# Fitting a minibinder to a DUF86 domain-containing protein

An arginine stood out at this site on the target, a DUF86 domain-containing protein. In the starting model it served two purposes: nonpolar side chains from the binder rested against it, while its charged tip paired with a binder aspartate. Much of the surrounding site was hydrophobic helical surface, which the 77-residue minibinder covered with its first and third helices.

Target sequence: MRREYKLFIQDILDSIKEIEEFVGDMDFNEFYSDRKTRSAVVLKIEIIEEATKNIPKEIKAKYKGLPWKNMAGMRDKTSHFYFGIDYKIVWNVIKKRLPEIKSEVENILKEMEKHKRNISCRNGFDKVPNKNKKEKKGKLPP

Starting binder: SDDDEELLRRIRVAIARGMAAVVADVMAAYPDDPDAHRELTRLALELLRRARGRDDEAFMRAFVELFSAILRIISRQ

Every structure and outcome here was computed, and none was measured. Each mutant was built from the best design up to that point, called the parent, and compared with it.

At the start, the binder's first helix ran from the target's Met112 and Ile108, past that arginine, Arg97, to Ile89. Its third helix crossed the target's Tyr5 and Phe8 and continued over Ile48 and Ile45. The far ends of both helices lay near the target loop carrying Asp86.

## The middle of the third helix

When V64G was applied to the binder, predicted binding went up. The binder's Val64, midway along the third helix, had leaned on the target's Thr52, whereas glycine hardly reached it. The neighbouring binder residue, Phe63, gained a contact with Thr52 and gave up one with the target's Ile48.

Glycine usually costs a helix some stability, so the gain suggested that space was tight here and that removing the side chain let the helix settle more comfortably. This mutant became the parent.

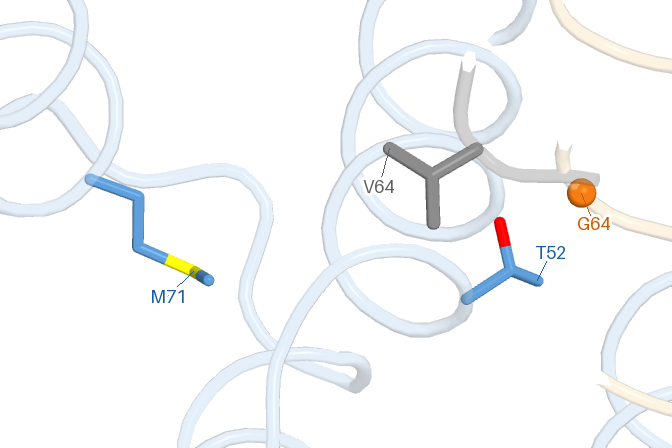
V64G beside the target's Thr52 and Met71, with the old side chain in gray, the new residue in orange and target residues in blue. In every panel, a dashed line is a polar contact in that particular model; only those that persist from model to model count as bonds in the text.

Where R12I+S68M was made, the binder's modelled affinity slipped. On the first helix, isoleucine at position 12 lay against the target's Tyr5, as arginine had. On the third, Ser68 had formed a hydrogen bond to the target's Glu49. Methionine still touched that glutamate and also reached the target's Phe81, but the bond was gone, as was a contact between the binder's Ile74 and the target's Ile85.

Depriving a carboxylate of its polar partner was a plausible cost, although the two mutations were not tested separately. The parent was kept.

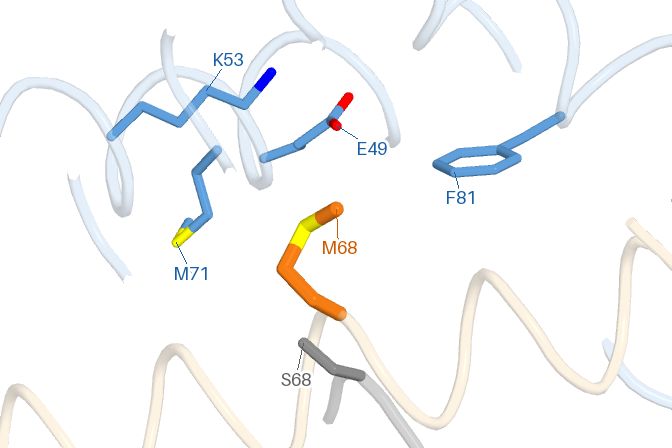
S68M among the target's Glu49, Lys53, Met71 and Phe81.

## The loops and the first helix

For binding to the target, Y30H+S75L was predicted to be harmful. The binder's Tyr30, in the loop after the first helix, had hydrogen-bonded to the target's Asp86 and rested on Ile89. The shorter histidine only grazed them. In the binder's tail, Ser75 had lightly brushed the target's Phe81, Tyr82, Gly84 and Ile85, while leucine pressed against Val42 and Ile85.

The binder also shifted on the target, and its Ile74 lost contact with the target's Ile85. The new hydrophobic contacts apparently did not make up for what was disturbed, and neither mutation was retained.

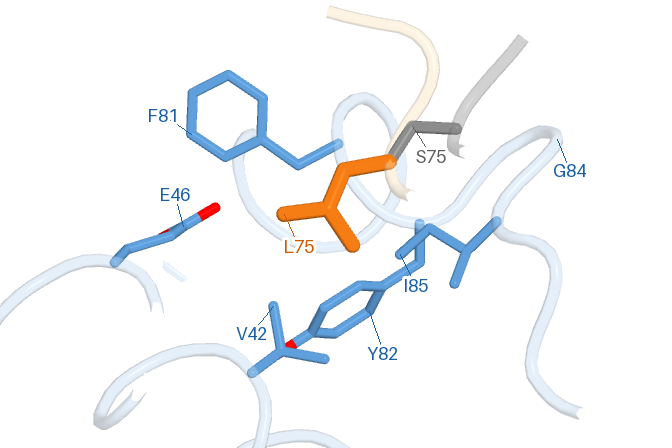
S75L with the target's Val42, Glu46, Phe81, Tyr82, Gly84 and Ile85.

Modelling suggested that, upon D3E+V22I, the binder gained affinity for the target. Each mutation added one carbon to a first-helix side chain without changing its partners. Glu3 lay against the target's His115 and hydrogen-bonded to it, just as aspartate had, and Ile22 took over valine's place on the target's Val93 and Arg97.

A longer reach may have eased the hydrogen bond, or the larger hydrophobic group may have filled its space better, but the contacts did not settle the question. Both mutations joined V64G in the parent.

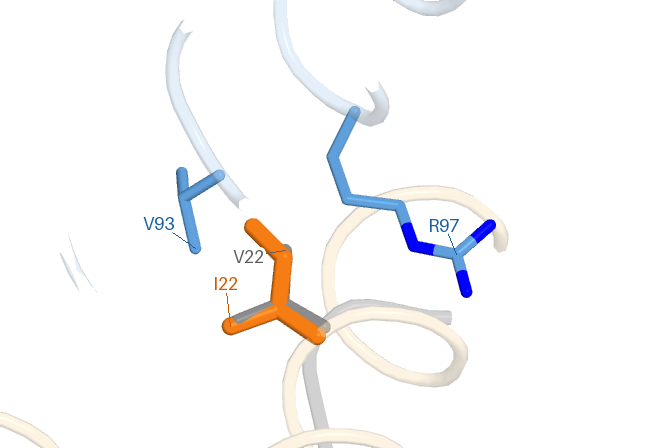
V22I against the target's Val93 and Arg97.

## The hydrophobic centre and its charged rim

The computed verdict on F63Y was that it weakened binding greatly. The parent's Phe63 sat among the target's Phe8, Ile12 and Thr52. With tyrosine there, the binder could no longer be placed reliably on the target, so there were no new contacts to inspect.

The only chemical difference was a hydroxyl at the tip of the ring. That group needs both room and a hydrogen-bond partner, and this largely nonpolar patch probably denied it at least one of them. Phenylalanine stayed.

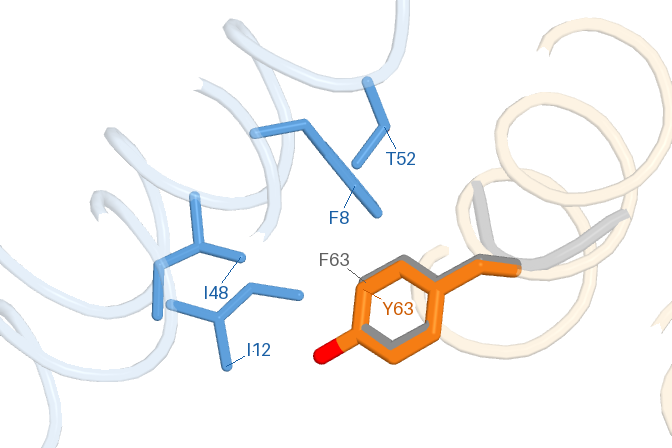
F63Y superimposed on the parent's pose, with the target's Phe8, Ile12, Ile48 and Thr52.

When E5D+R10Y was applied, predicted binding went down steeply. Both of the original first-helix residues had formed salt bridges: the binder's Glu5 with the target's Arg2, and the binder's Arg10 with the target's Glu111. Arg10 had also lain across the target's Ile108.

The mutant gave no trustworthy model of the complex. Aspartate keeps its charge but has less reach, and tyrosine is uncharged, so both bridges may have suffered at once. The pair was dropped.

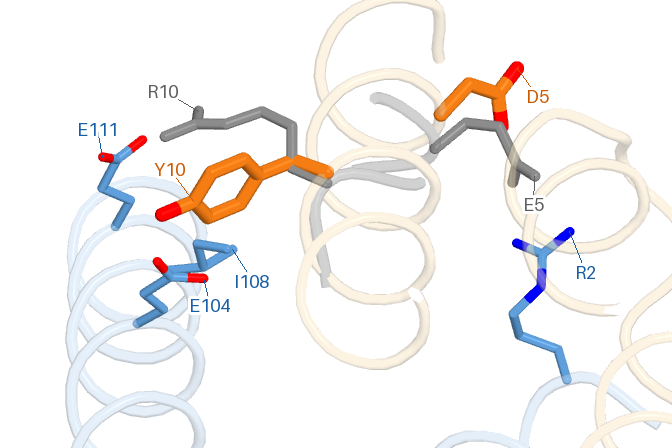
E5D+R10Y laid over the parent's pose, near the target's Arg2, Glu104, Ile108 and Glu111.

## Around the target's Asp86 and along the first helix

Where Y30F+Q77L was made, modelled affinity fell sharply. Phenylalanine at binder position 30 kept the ring contact with the target's Ile89 but lacked the hydroxyl that had bonded to Asp86. At the binder's C-terminus, leucine settled against the target's Gly84, which glutamine had only skimmed.

The missing hydrogen bond was the most obvious explanation, though a cost from the terminal leucine could not be excluded. The parent went on unchanged.

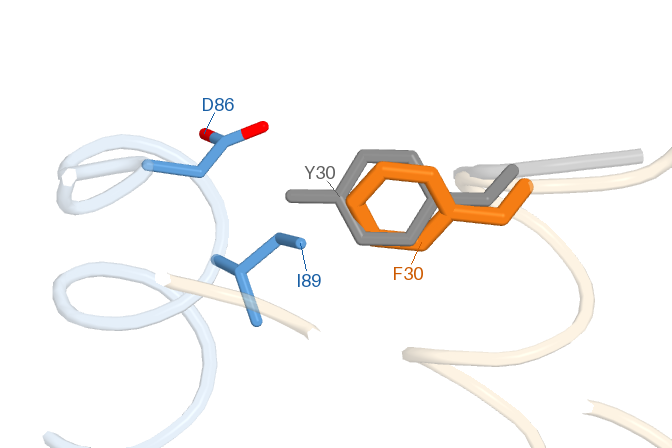
Y30F next to the target's Asp86 and Ile89.

For predicted binding, I15L+I22V was essentially inconsequential. The binder's Ile15 had made only glancing contact with the target's Ile9, Ile12, Ile101 and Val105, and leucine sat more firmly on Ile12 and Val105. Returning position 22 to valine preserved its contacts with the target's Val93 and Arg97. Elsewhere, the binder's Leu8 and Arg12 gained backbone hydrogen bonds to the target's Tyr5, and its Met60 reached the target's Glu4.

These extra contacts brought no clear advantage. Both mutations may have been neutral, or their effects may have cancelled, and neither was carried forward.

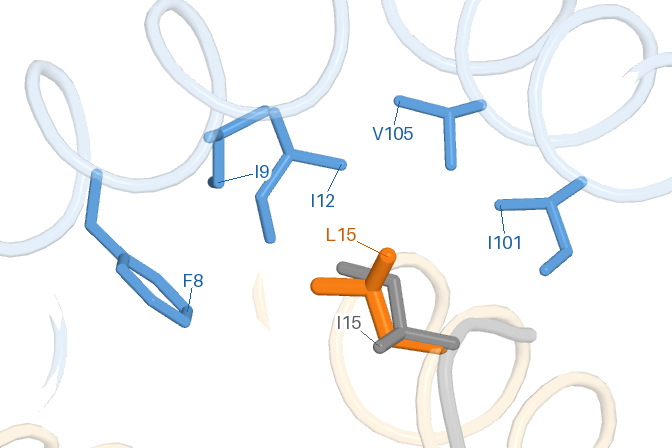
I15L among the target's Phe8, Ile9, Ile12, Ile101 and Val105.

Modelling suggested that, upon Y30W+G64Q, the binder lost a great deal of affinity. Tryptophan at position 30 covered the target's Asp86 and Ile89 but did not reproduce tyrosine's hydrogen bond. Glutamine at position 64 pressed on the target's Thr52 and bonded to its backbone, where glycine had scarcely made contact. The binder's Leu71 also picked up the target's Glu46.

The mutant thus gave up the Asp86 bond and refilled the space that V64G had cleared. Either change could have outweighed the added contacts, and both were discarded.

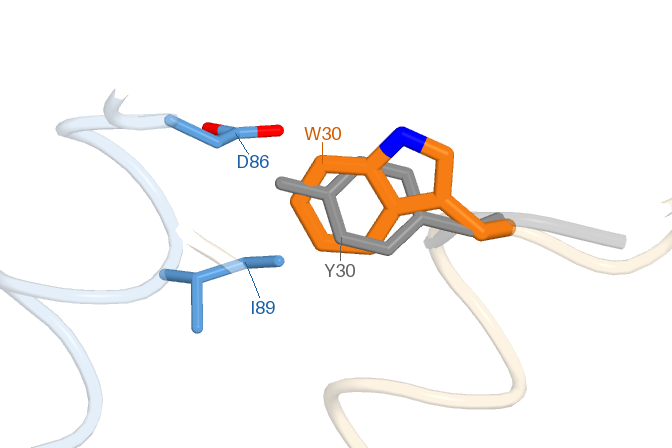
Y30W beside the target's Asp86 and Ile89.

## Near the target's Tyr5 and Met112

The prediction for D4E was that it left binding about unchanged. Near the start of the first helix, the binder's Asp4 had been just within reach of the target's His115. Glutamate instead formed a salt bridge with the target's Lys6 and touched Met112.

Salt bridges at the edge of an interface often yield little, because water competes for the charges and a flexible side chain must be held still. That may have been the case here, and the parent kept its aspartate.

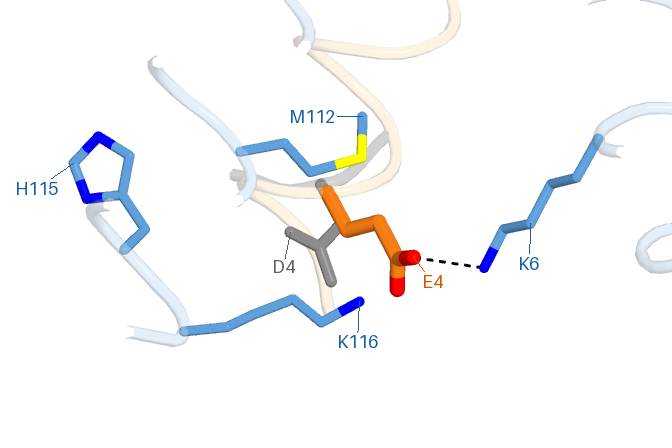
D4E with the target's Lys6, Met112, His115 and Lys116.

Once L7D+M60Q was applied, predicted binding dropped a long way. The binder's Leu7, on the first helix, had nestled against the target's Ile108, Glu111 and Met112. Its Met60, on the third, had covered the rings of the target's Tyr5 and Phe8. No dependable bound arrangement emerged for the mutant.

Both mutations put polar groups on mostly hydrophobic surfaces, and aspartate would also have brought a negative charge near the target's Glu111. Their separate shares of the loss were unknown, and the parent stood.

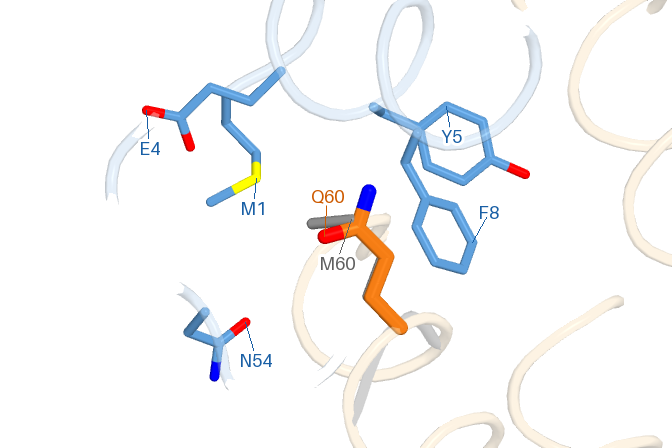
M60Q placed on the parent's pose, with the target's Met1, Glu4, Tyr5, Phe8 and Asn54.

## The binder's tail and the helices beside it

Where V26Y+R76Q was made, computed affinity fell heavily. Late in the first helix, the binder's Val26 had only just met the target's Ile89, and tyrosine made fuller contact with it. In the tail, Arg76 had grazed the target's Gly84, while glutamine found no consistent partner.

These modest contact changes did not explain so large a loss. Neither mutation was kept.

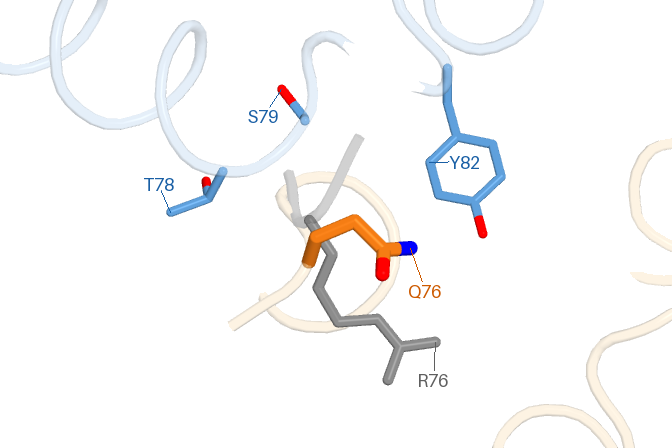
R76Q near the target's Thr78, Ser79 and Tyr82, with the parent superimposed on the mutant's pose.

For binding to the target, F67L+R76V was predicted to be beneficial. On the third helix, Leu67 occupied the same patch as phenylalanine had, formed by the target's Ile45, Ile48 and Glu49. In the tail, Val76 sat against the target's Gly84 more firmly than arginine had and made a main-chain hydrogen bond to the backbone of the target's Phe83. The binder's Ser75 gained contact with the target's Ile85, while its Leu71 lost touch with Glu49.

Valine favors an extended backbone, which may have helped align the tail with the target loop, though a better fit by leucine could also have contributed. Both mutations entered the parent.

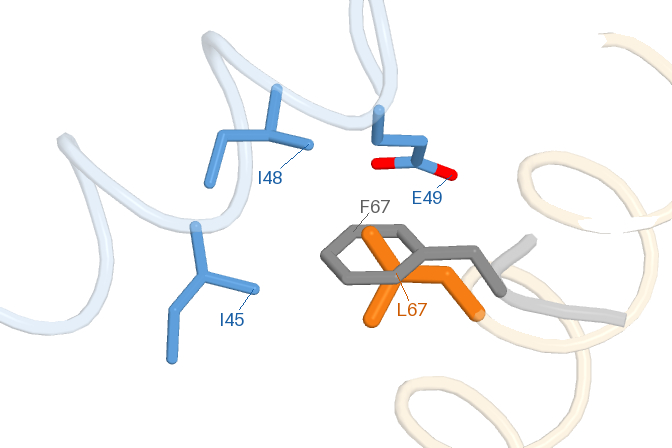
F67L against the target's Ile45, Ile48 and Glu49.

## Across both binding helices

Modelling suggested that, upon R10Y+M19F, the binder lost affinity. Tyrosine at position 10 stayed on the target's Ile108 but could not replace arginine's salt bridge to Glu111. Farther along the first helix, Phe19 rested on the target's Ile101, which methionine had hardly reached. The binder's Arg12 also moved away from the like-charged Arg2 of the target.

Those last two changes looked helpful, which left the broken salt bridge as the likeliest cause, although R10Y was not tested alone. The parent was retained.

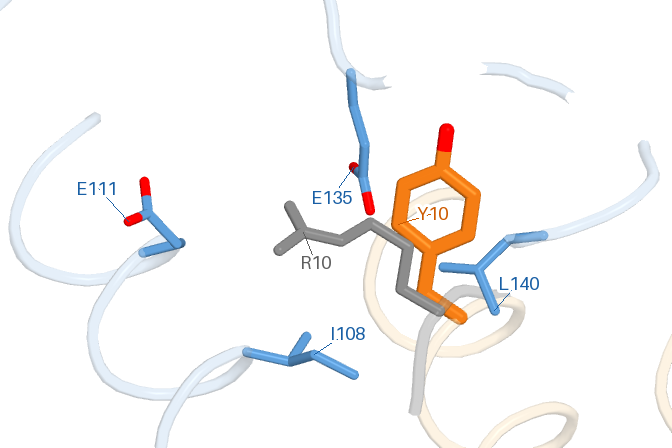
R10Y with the target's Ile108, Glu111, Glu135 and Leu140.

The expectation from modelling was that F63Y+S68I weakened binding severely. In this parent, the binder's Phe63 lay among the target's Phe8, Ile12 and Ile48, and its Ser68 hydrogen-bonded to the target's Glu49. The mutant's position on the target was too uncertain to interpret.

F63Y alone had done similar damage in an earlier parent, so it may have been sufficient here. Isoleucine's inability to make serine's hydrogen bond could have added to the cost. Both mutations were set aside.

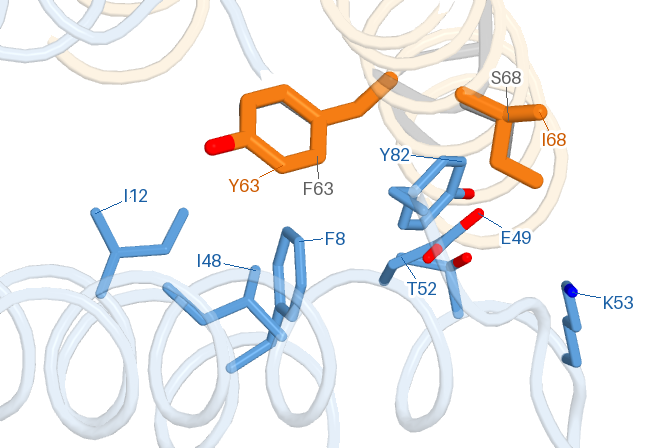
F63Y+S68I overlaid on the parent's pose, with target residues including Phe8, Ile12, Ile48, Glu49 and Thr52.

When I22M+G64S was applied, predicted binding went far down. The binder's Ile22 had rested on the target's Val93 and Arg97, and its Gly64 had just brushed the target's Thr52. The calculation found no convincing way to dock the mutant.

Methionine is longer and more flexible than the branched residues accepted at position 22, and even serine might have crowded position 64. With no reliable complex, both ideas remained conjecture, and the parent did not change.

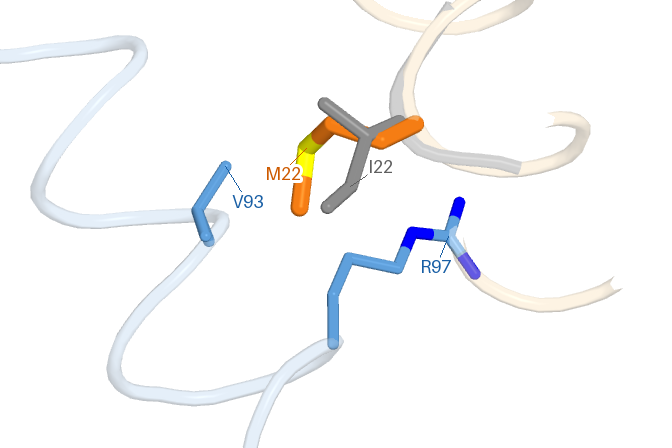
I22M mapped onto the parent's pose, beside the target's Val93 and Arg97.

Where R54I+R72L was made, the binder's predicted affinity slipped. Its Arg54, in the loop before the third helix, had made faint contact with the target's Arg2, and isoleucine had no lasting partner. Near the end of that helix, Arg72 had skimmed the target's Tyr82, whereas leucine lay against the target's Trp68 and Met71. The binder's Tyr30 also sat more snugly on the target's Asp86.

The contacts offered no clear reason for the decline, though removing two positive charges might have mattered. The mutations were not adopted.

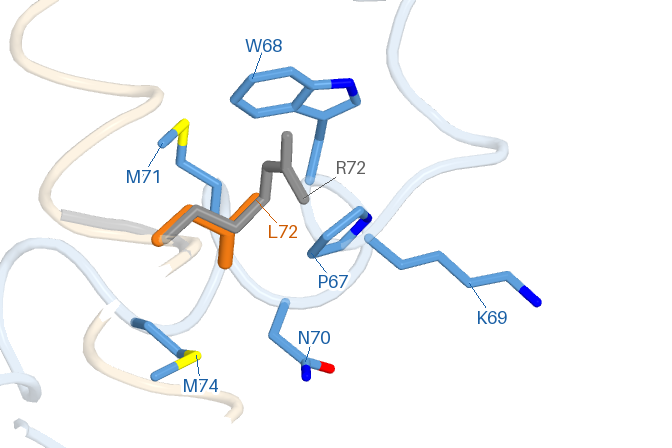
R72L near target residues including Trp68, Met71 and Met74, with the parent laid over the mutant's pose.

## The whole interface

The best design overall was D3E+V22I+V64G+F67L+R76V. It was predicted to bind far better than the starting binder, and its interface was modelled with confidence.

Final binder: SDEDEELLRRIRVAIARGMAAIVADVMAAYPDDPDAHRELTRLALELLRRARGRDDEAFMRAFGELLSAILRIISVQ

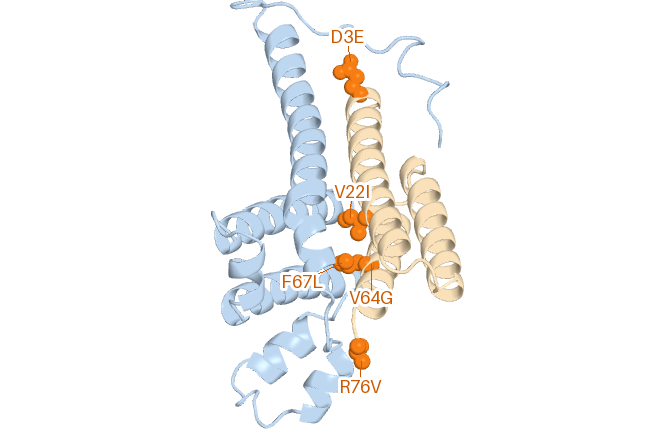
The final complex, with the target in pale blue, the binder in pale orange and the side chains that differ from the start as orange spheres.

The predictions favored nonpolar side chains over the target's hydrophobic surface. On the binder's first helix, Leu7 and Ile11 covered the region around the target's Ile108, and a branched residue at position 22 suited Val93 and Arg97. On the third helix, Met60, Phe63, Leu67 and Leu71 spanned the surface from the target's Tyr5 and Phe8 to Ile45. The clearest evidence came from single mutations, which favored phenylalanine over tyrosine at binder position 63 and glycine over valine at 64.

Around that centre, the favored designs kept specific polar pairs: the binder's Tyr30 with the target's Asp86, its Arg10 with Glu111, its Glu5 with Arg2 and its Ser68 with Glu49. The best also joined the backbone of its Val76 to that of the target's Phe83. Support for all of these came from double mutants and was therefore less direct, while the bridge from the binder's Asp25 to the target's Arg97 was never tested.

The models argued against polar groups on the hydrophobic patches, added bulk opposite the target's Thr52, and trading an existing hydrogen bond or salt bridge for more nonpolar contact. What they favored was a close-fitting hydrophobic face with its polar partners intact around the edge.